# Mutations in a minibinder against a B30.2/SPRY domain

Target, a B30.2/SPRY domain-containing protein from Clupeocephala: MFLSTVDVTLDPDTAHPQLILSEDRKEVRCGDIWQHLPYNPTRFDTCVSVLGKEGFSSGRFYYEVQVKGKTSWTIGVVRESINRKGKIIVSPENGYRTLWLRNGEYKALSGPSVTLSPREKPQKVGVFVDYEEGQVSFYNVEAKSHIYSFTGYTFHKKLYPYFGPCLIDGGKNSAPLIITPVDH

Starting minibinder, 63 residues: MRRIVKEEVVRVKDDAEYEEALRRAKAAMEEARRKYGPRAVRLGPASEPDGDSVIFRFRARVE

Modelled complex:
């Protein structure tokens, strides 16, 4: 069908100080220690989040994120101009198009949120963006099934991949989010 | 064994609750810094979205 796959990597300059990124910038988890990092206007200073390095302003693109072993996460895309400091409300009005998992409950954060009931629990989530059509869609990669679509938008700014690994919950949520290669 | 001076986890729905939680976190971290020195404070505020609200957490502890 489509496919404009992209090599997504994490941008450490945007990462909350408790996040731990792998050397290849493909994996992120929340740690238990606040790192003393330089001030950066683009860095999340309270919400435990990080963005992808490359933004997109046209075309169609797709990437996959392994969520295996996690009990909580937030994944999707955001507009370039989102607030990075203090309290963050995740909604389309604030520039977020994301799915959310919290201890067995899936939601699309569509403000108000929509509870989802995927037939099979995803271990790897595919994220598809059609910039011109204003669409962000989510797929269960292994099940080859659609999860949710944000539609009917008109994008005007660059969109960046968004990764919220969530707090580690005493170790229960310590597995990383992993950006994986897309299969041929 | 490391000693945790203060740790709070709260669910906040609005800006007033968020600002109060942040104020308490800052006060606790300042008190820990004054009492045990600047190196005693190792954690700052951390939050994550939770439906229509935000889970807020902070931790201060003594090395």
């Amino acid at each position: 069908m489509f496919l404009s796959t992209v090599d997504v990597t994490l941008d450490p300059d945007t990462a909350h100080p408790q996040l731990i990124l792998s050397e290849d910038r493909k994996e992120v988890r929340c740690g238990d220690i606040w790192q003393h990092l330089p001030y950066n206007p683009t860095r999340f200073d309270t919400c435990v989040s990080v963005l992808g390095k490359e933004g997109f302003s046209s075309g169609r693109f797709y990437y996959e994120v392994q969520v295996k072993g996690k009990t909580s996460w937030t994944i999707g895309v955001v507009r370039e101009s989102i607030n990075r400091k203090g309290k963050i409300i995740v909604s389309p009005e604030n520039g977020y198009r994301t799915l959310w998992l919290r201890n067995g409950e899936y939601k699309a954060l569509s403000g108000p949120s929509v509870t989802l009931s995927p037939r099979e629990k995803p271990q790897k989530v595919g994220v598809f963006v059609d910039y011109e059509e204003g669409q962000v869609s989510f797929y269960n990669v292994e099940a080859k099934s659609h999860i949710y679509s944000f539609t009917g938008y008109t994008f005007h700014k660059k969109l960046y991949p968004y990764f919220g690994p969530c707090l580690i919950d005493g170790g229960k949520n310590s597995a990383p989010l992993i950006i994986t290669p897309v299969d041929h | 064994m490391r000693r945790i001076v203060k740790e709070e986890v709260v669910r906040v729905k609005d800006d007033a609750e968020y600002e109060e939680a942040l104020r308490r976190a800052k006060a606790a971290m300042e008190e820990a810094r004054r009492k045990y020195g600047p190196r005693a404070v190792r954690l700052g505020p951390a939050s994550e979205p939770d439906g229509d609200s935000v889970i807020f957490r902070f931790r201060a502890r003594v090395e």

The site consisted mostly of target loops, with R102 contributed by a strand. The binder's second strand lay across it, pairing backbone to backbone with target W34, T46 and V48. Binder D15 (first helix), E48 (second strand) and R59 (third strand) formed salt bridges with target K87, R102 and D32, respectively.

All structures and binding effects here were computed, and experiments might give different results. Each mutant was made from the working design, the best so far, and compared with it.

## 1. D15->Y

Binder D15, in the first helix, formed a salt bridge with target K87. Replacing it with tyrosine was predicted to destabilize the complex. No reliable pose emerged, plausibly because a neutral ring cannot supply the lysine's countercharge.

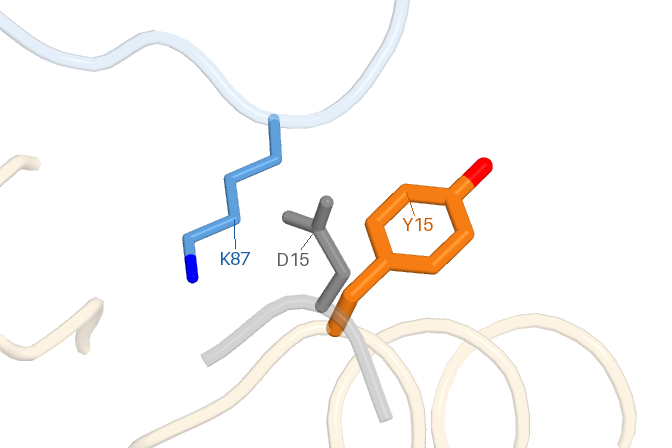
D15->Y beside target K87, with the old side chain gray, the new one orange and target residues blue. Dashes in these pictures mark polar contacts in a single prediction; the text goes by what most predictions agree on, which may be fewer bonds.

## 2. D15->G/P49->K

Binder D15 paired with target K87, while second-strand P49 packed on target V90 and hydrogen-bonded through its backbone to R102. Predicted binding was reduced, and the binder's placement became uncertain. Glycine removed the acid and lysine introduced positive charge near R102; either could have been responsible.

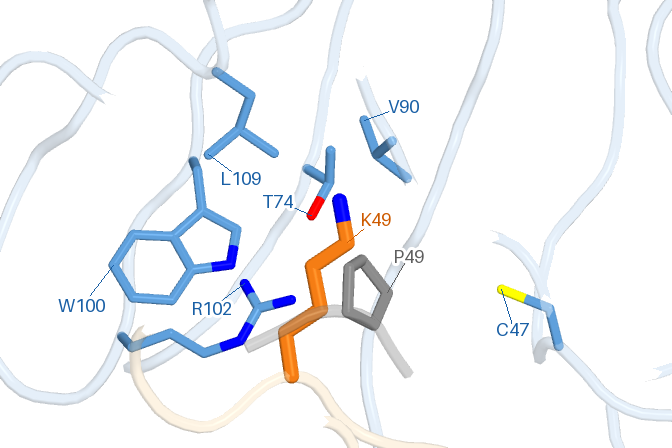
P49->K, overlaid on the earlier pose, with target V90, W100 and R102.

## 3. S47->D/E48->D

In the second strand, binder S47 paired with the backbone of target T46 and V48. Binder E48 formed a salt bridge with target R102, packed on C166 and L167, and hydrogen-bonded to the L167 backbone. The predicted effect was negative, with no dependable pose. The shorter D48 may have fallen short of its partners, or D47 may have buried a charge.

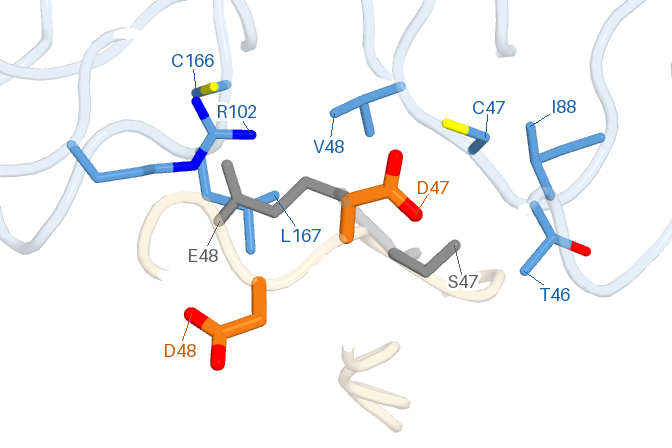
S47->D/E48->D, overlaid on the earlier pose, with target T46, V48, R102 and L167.

## 4. S47->Y

Binder S47, whose backbone bonded to target T46 and V48, was now changed alone. The mutation was predicted to destabilize the complex and left the binding mode unresolved. A large, rigid ring may not have fitted so close to the paired backbones.

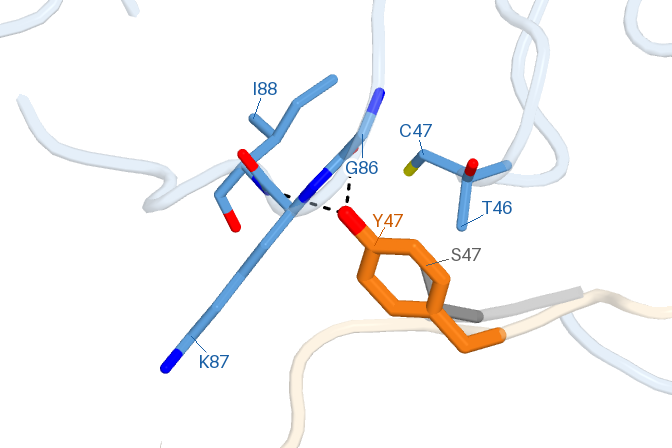
S47->Y with target T46, C47, K87 and I88.

## 5. K13->Y

Binder K13, in a loop, only grazed target K87. Predicted binding was essentially unchanged, and the mutation was not kept. Y13 made no persistent target contact, suggesting a peripheral position. Elsewhere, binder R42 exchanged its backbone pairing with target W34 for packing against it.

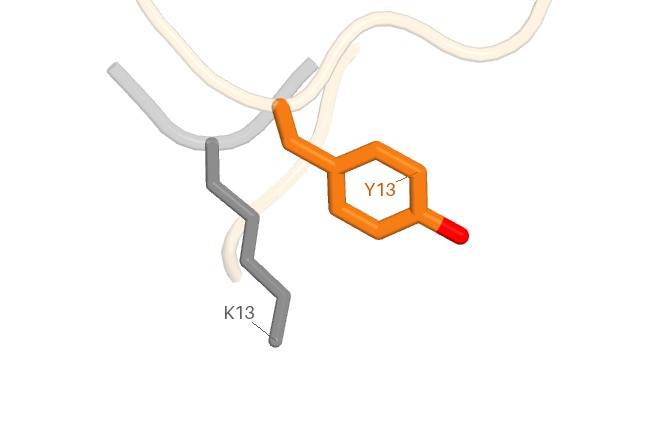
K13->Y, with no target residue near enough to be drawn.

## 6. Y18->R

Binder Y18, in the first helix, packed against target T46 and K87. With arginine there, predicted binding was reduced. The mutant could not be placed reliably, perhaps because it traded an aromatic face for a positive charge beside K87.

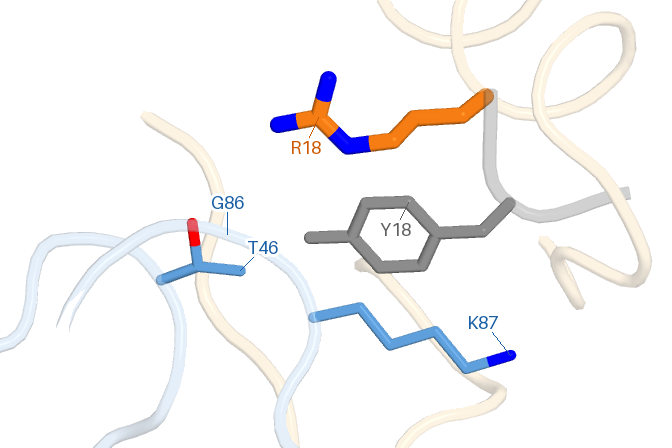
Y18->R with target T46, G86 and K87.

## 7. P49->I

Binder P49 rested on target V90, its backbone accepting a hydrogen bond from R102. The predicted effect of isoleucine was negative, and no well-defined complex resulted. Hydrophobicity alone seemed insufficient; proline's compact ring or constrained backbone probably mattered.

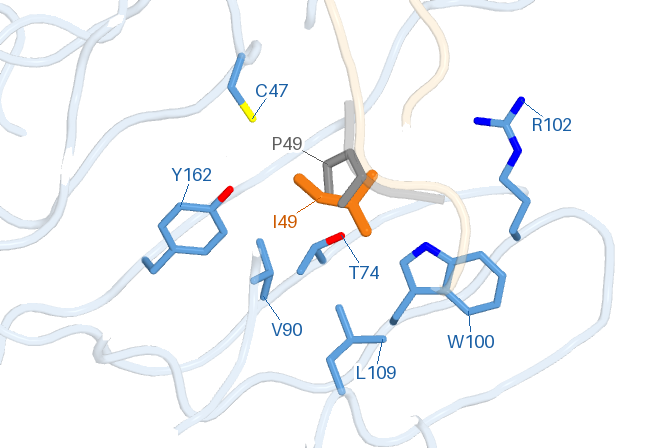
P49->I with target V90, W100, R102 and L109.

## 8. E48->Q/P49->K

Both binder residues engaged target R102, with E48 also touching C166 and L167 and P49 touching V90. The pair of mutations was predicted to destabilize the complex, whose geometry became uncertain. Neutralizing the acid while adding a lysine probably disfavored the approach to R102, though their separate effects were unknown.

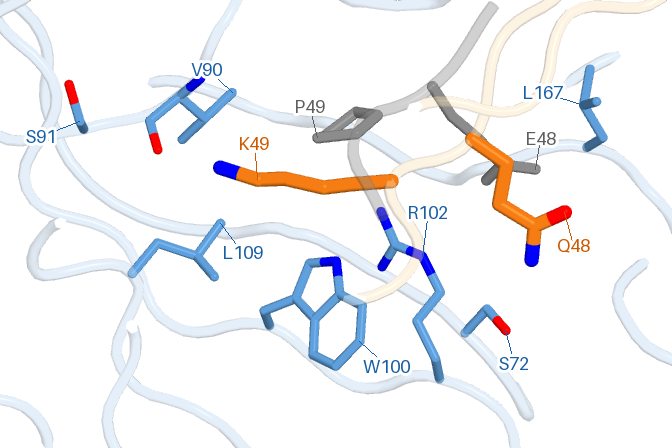
E48->Q/P49->K, overlaid on the earlier pose, with target V90, R102 and L167.

## 9. S47->I

Binder S47 met target T46 and V48 through its backbone. With isoleucine, predicted binding was improved, and this mutant became the working design. I47 kept the pairing and packed on target T46, C47, K87 and I88, apparently filling space that serine left empty and tyrosine could not fit.

Binder D50 also gained a salt bridge with target R102, and binder D52 reached target P112 and S113. At the strand's other end, the R42 backbone bond to target W34, L43 packing on target I33 and the P45 bond to target H16 were lost.

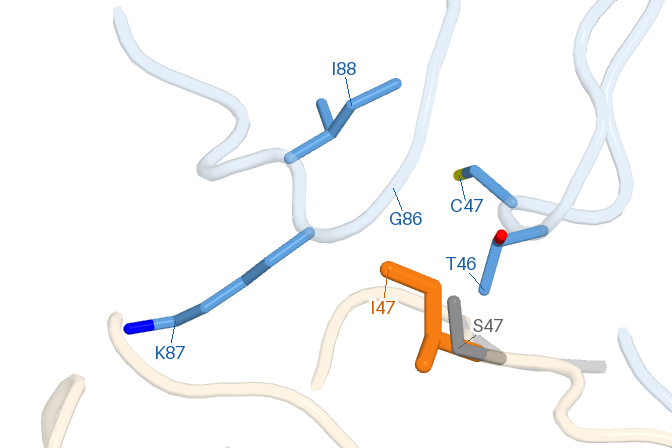
S47->I with target T46, C47, K87 and I88.

## 10. G44->F/P49->F

Second-strand G44 of the binder lightly brushed target W34, while binder P49 packed on target V90 and now bonded through its backbone to W100. The predicted effect was strongly negative, and no credible pose was found. Either phenylalanine could have crowded the strand off the target.

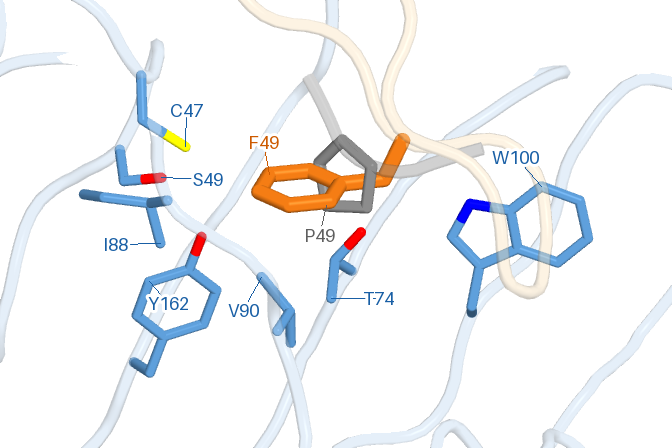
P49->F, overlaid on the earlier pose, with target T74, V90 and W100.

## 11. A46->K/D52->G

Binder A46, in the second strand, lay in marginal contact with target H16, Q18, W34, T46, V48 and L167. Binder loop residue D52 packed on target P112 and S113 and hydrogen-bonded to the serine's backbone and side chain. Predicted binding was greatly reduced, with no settled placement. Lysine may have been too long for an enclosed position, and glycine lacked the carboxylate that bonded to S113.

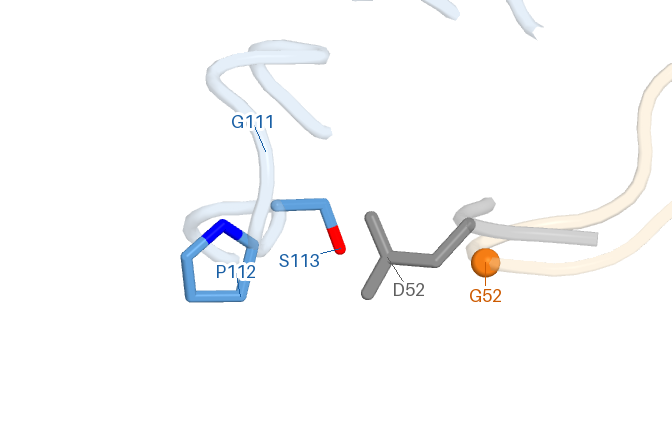
D52->G, overlaid on the earlier pose, with target G111, P112 and S113.

## 12. Y18->W

In the working design, binder Y18 packed on target K87. Tryptophan was predicted to stabilize the complex and was carried forward. W18 covered both G86 and K87, suggesting that a broader aromatic face suited this target loop. Binder P49 also gained packing on target L109.

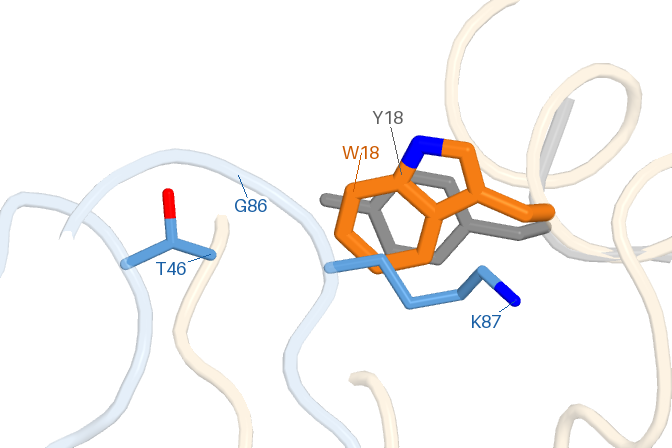
Y18->W with target T46, G86 and K87.

## 13. P45->V/I47->Q

Second-strand P45 of the binder skimmed target W34 and T46, while binder I47 paired with target T46 and V48 and packed on T46, C47, K87 and I88. The predicted effect was positive, and both mutations entered the working design.

V45 packed on target T46 and bonded through its backbone to H16. Q47 retained isoleucine's contacts and added hydrogen bonds to target T46 and the G86 and I88 backbones, so its amide appeared well matched to this loop. Binder R59 and R61 gained packing on target W34, and R59 took over from R61 in bonding to the target D32 backbone. Neither mutation could be credited alone.

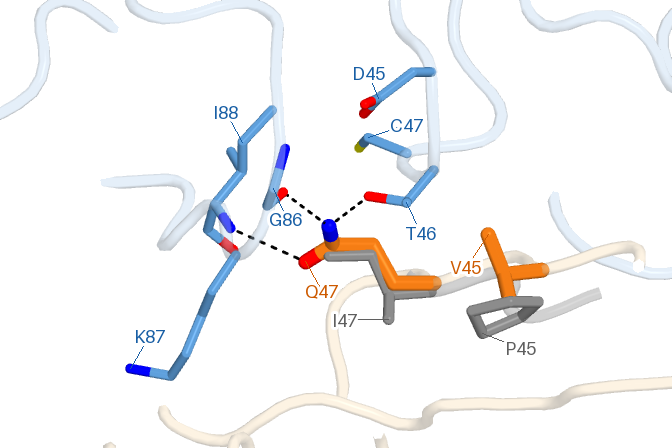
P45->V/I47->Q with target T46, G86, K87 and I88.

## 14. R2->W/W18->Y

Binder R2, in a loop, scarcely reached target I33, whereas binder W18 lay on target G86 and K87. These mutations were predicted to destabilize the complex substantially. W2 only grazed target I33 and W34, and Y18 packed on K87 alone. Binder Q47 lost its side-chain bonds to target T46 and G86, and P49 its packing on target W100. The smaller ring probably contributed, consistent with mutant 12, but a cost from W2 could not be excluded.

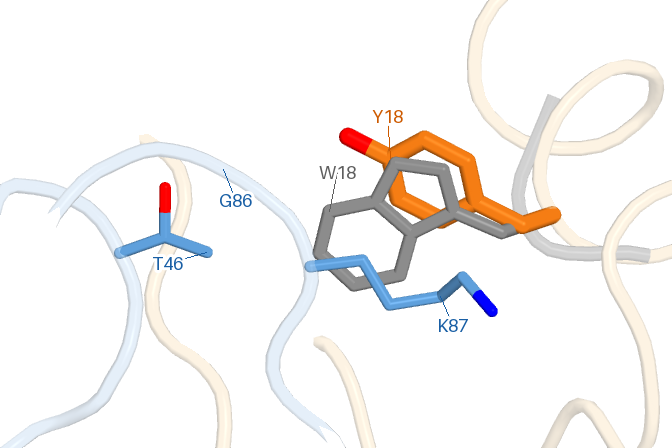
W18->Y with target T46, G86 and K87.

## 15. P49->L/R59->H

Binder P49 sat against target V90, W100 and L109, with a backbone bond to W100. Third-strand R59 packed on target W34 and bonded to the D32 backbone. Predicted binding was sharply reduced, and the pose became unreliable. Leucine may have fitted poorly, as isoleucine seemed to, and histidine may have lacked arginine's reach.

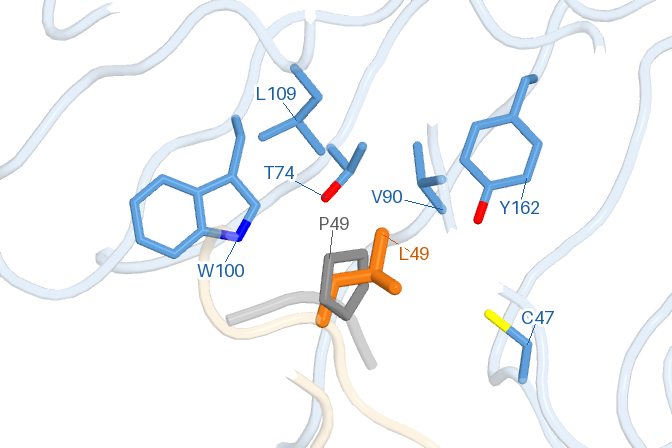
P49->L with target V90, W100 and L109.

## 16. R57->K/R61->W

In the binder's third strand, R57 hydrogen-bonded to target Q18 and packed on L167, while R61 packed on target W34 and bonded to its backbone. The mutations were predicted to stabilize the complex, and both were kept. K57 packed on W34 and L167, W61 packed on W34, and binder V45 gained a backbone bond to W34. Better enclosure of this target tryptophan may have outweighed the arginines' lost hydrogen bonds, although neither mutation was tested separately.

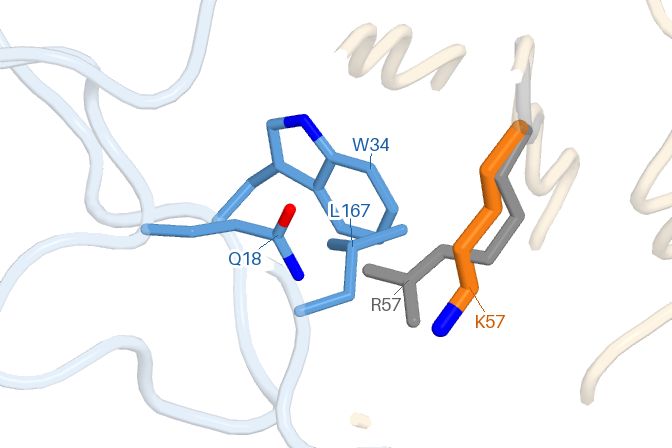
R57->K with target Q18, W34 and L167.

## The final design and the target's preferences

Mutant 16 was the best overall, carrying Y18->W/P45->V/S47->Q/R57->K/R61->W relative to the start. Its predicted binding was greatly improved, and its interface was modelled with confidence.

Final sequence: MRRIVKEEVVRVKDDAEWEEALRRAKAAMEEARRKYGPRAVRLGVAQEPDGDSVIFKFRAWVE

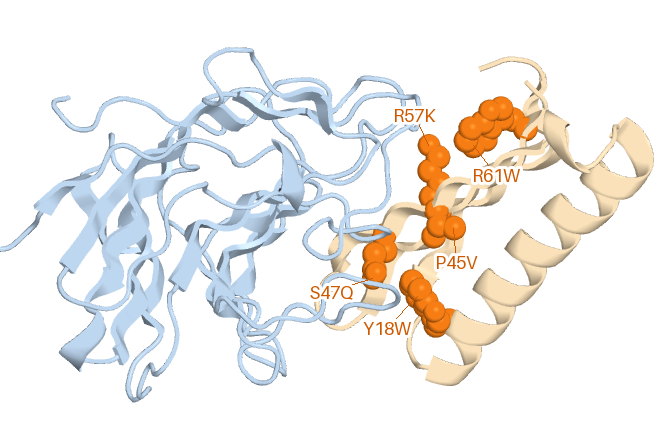
The final complex, with the target pale blue, the binder pale orange and side chains that differ from the start as orange spheres.

The predictions favored a binder strand paired with target T46 and V48, with a medium-sized side chain at binder position 47: isoleucine or, alongside V45, glutamine bonding to the target G86 and I88 backbones. Proline remained preferred at 49, against target V90, W100 and L109. Target K87 was best met by an acid at binder 15 and tryptophan at 18. The favored design also kept acidic E48 and D50 at target R102 and D52 at target S113, and surrounded target W34 with K57, R59 and W61, although these residues were not tested individually.

The predictions argued against tyrosine at binder 15 or 47, arginine at 18 and replacement of P49. On the weaker evidence of paired mutations, they also disfavored shortening or neutralizing E48, bulky residues at 44 or 46, and removing the D52 or R59 side-chain interactions.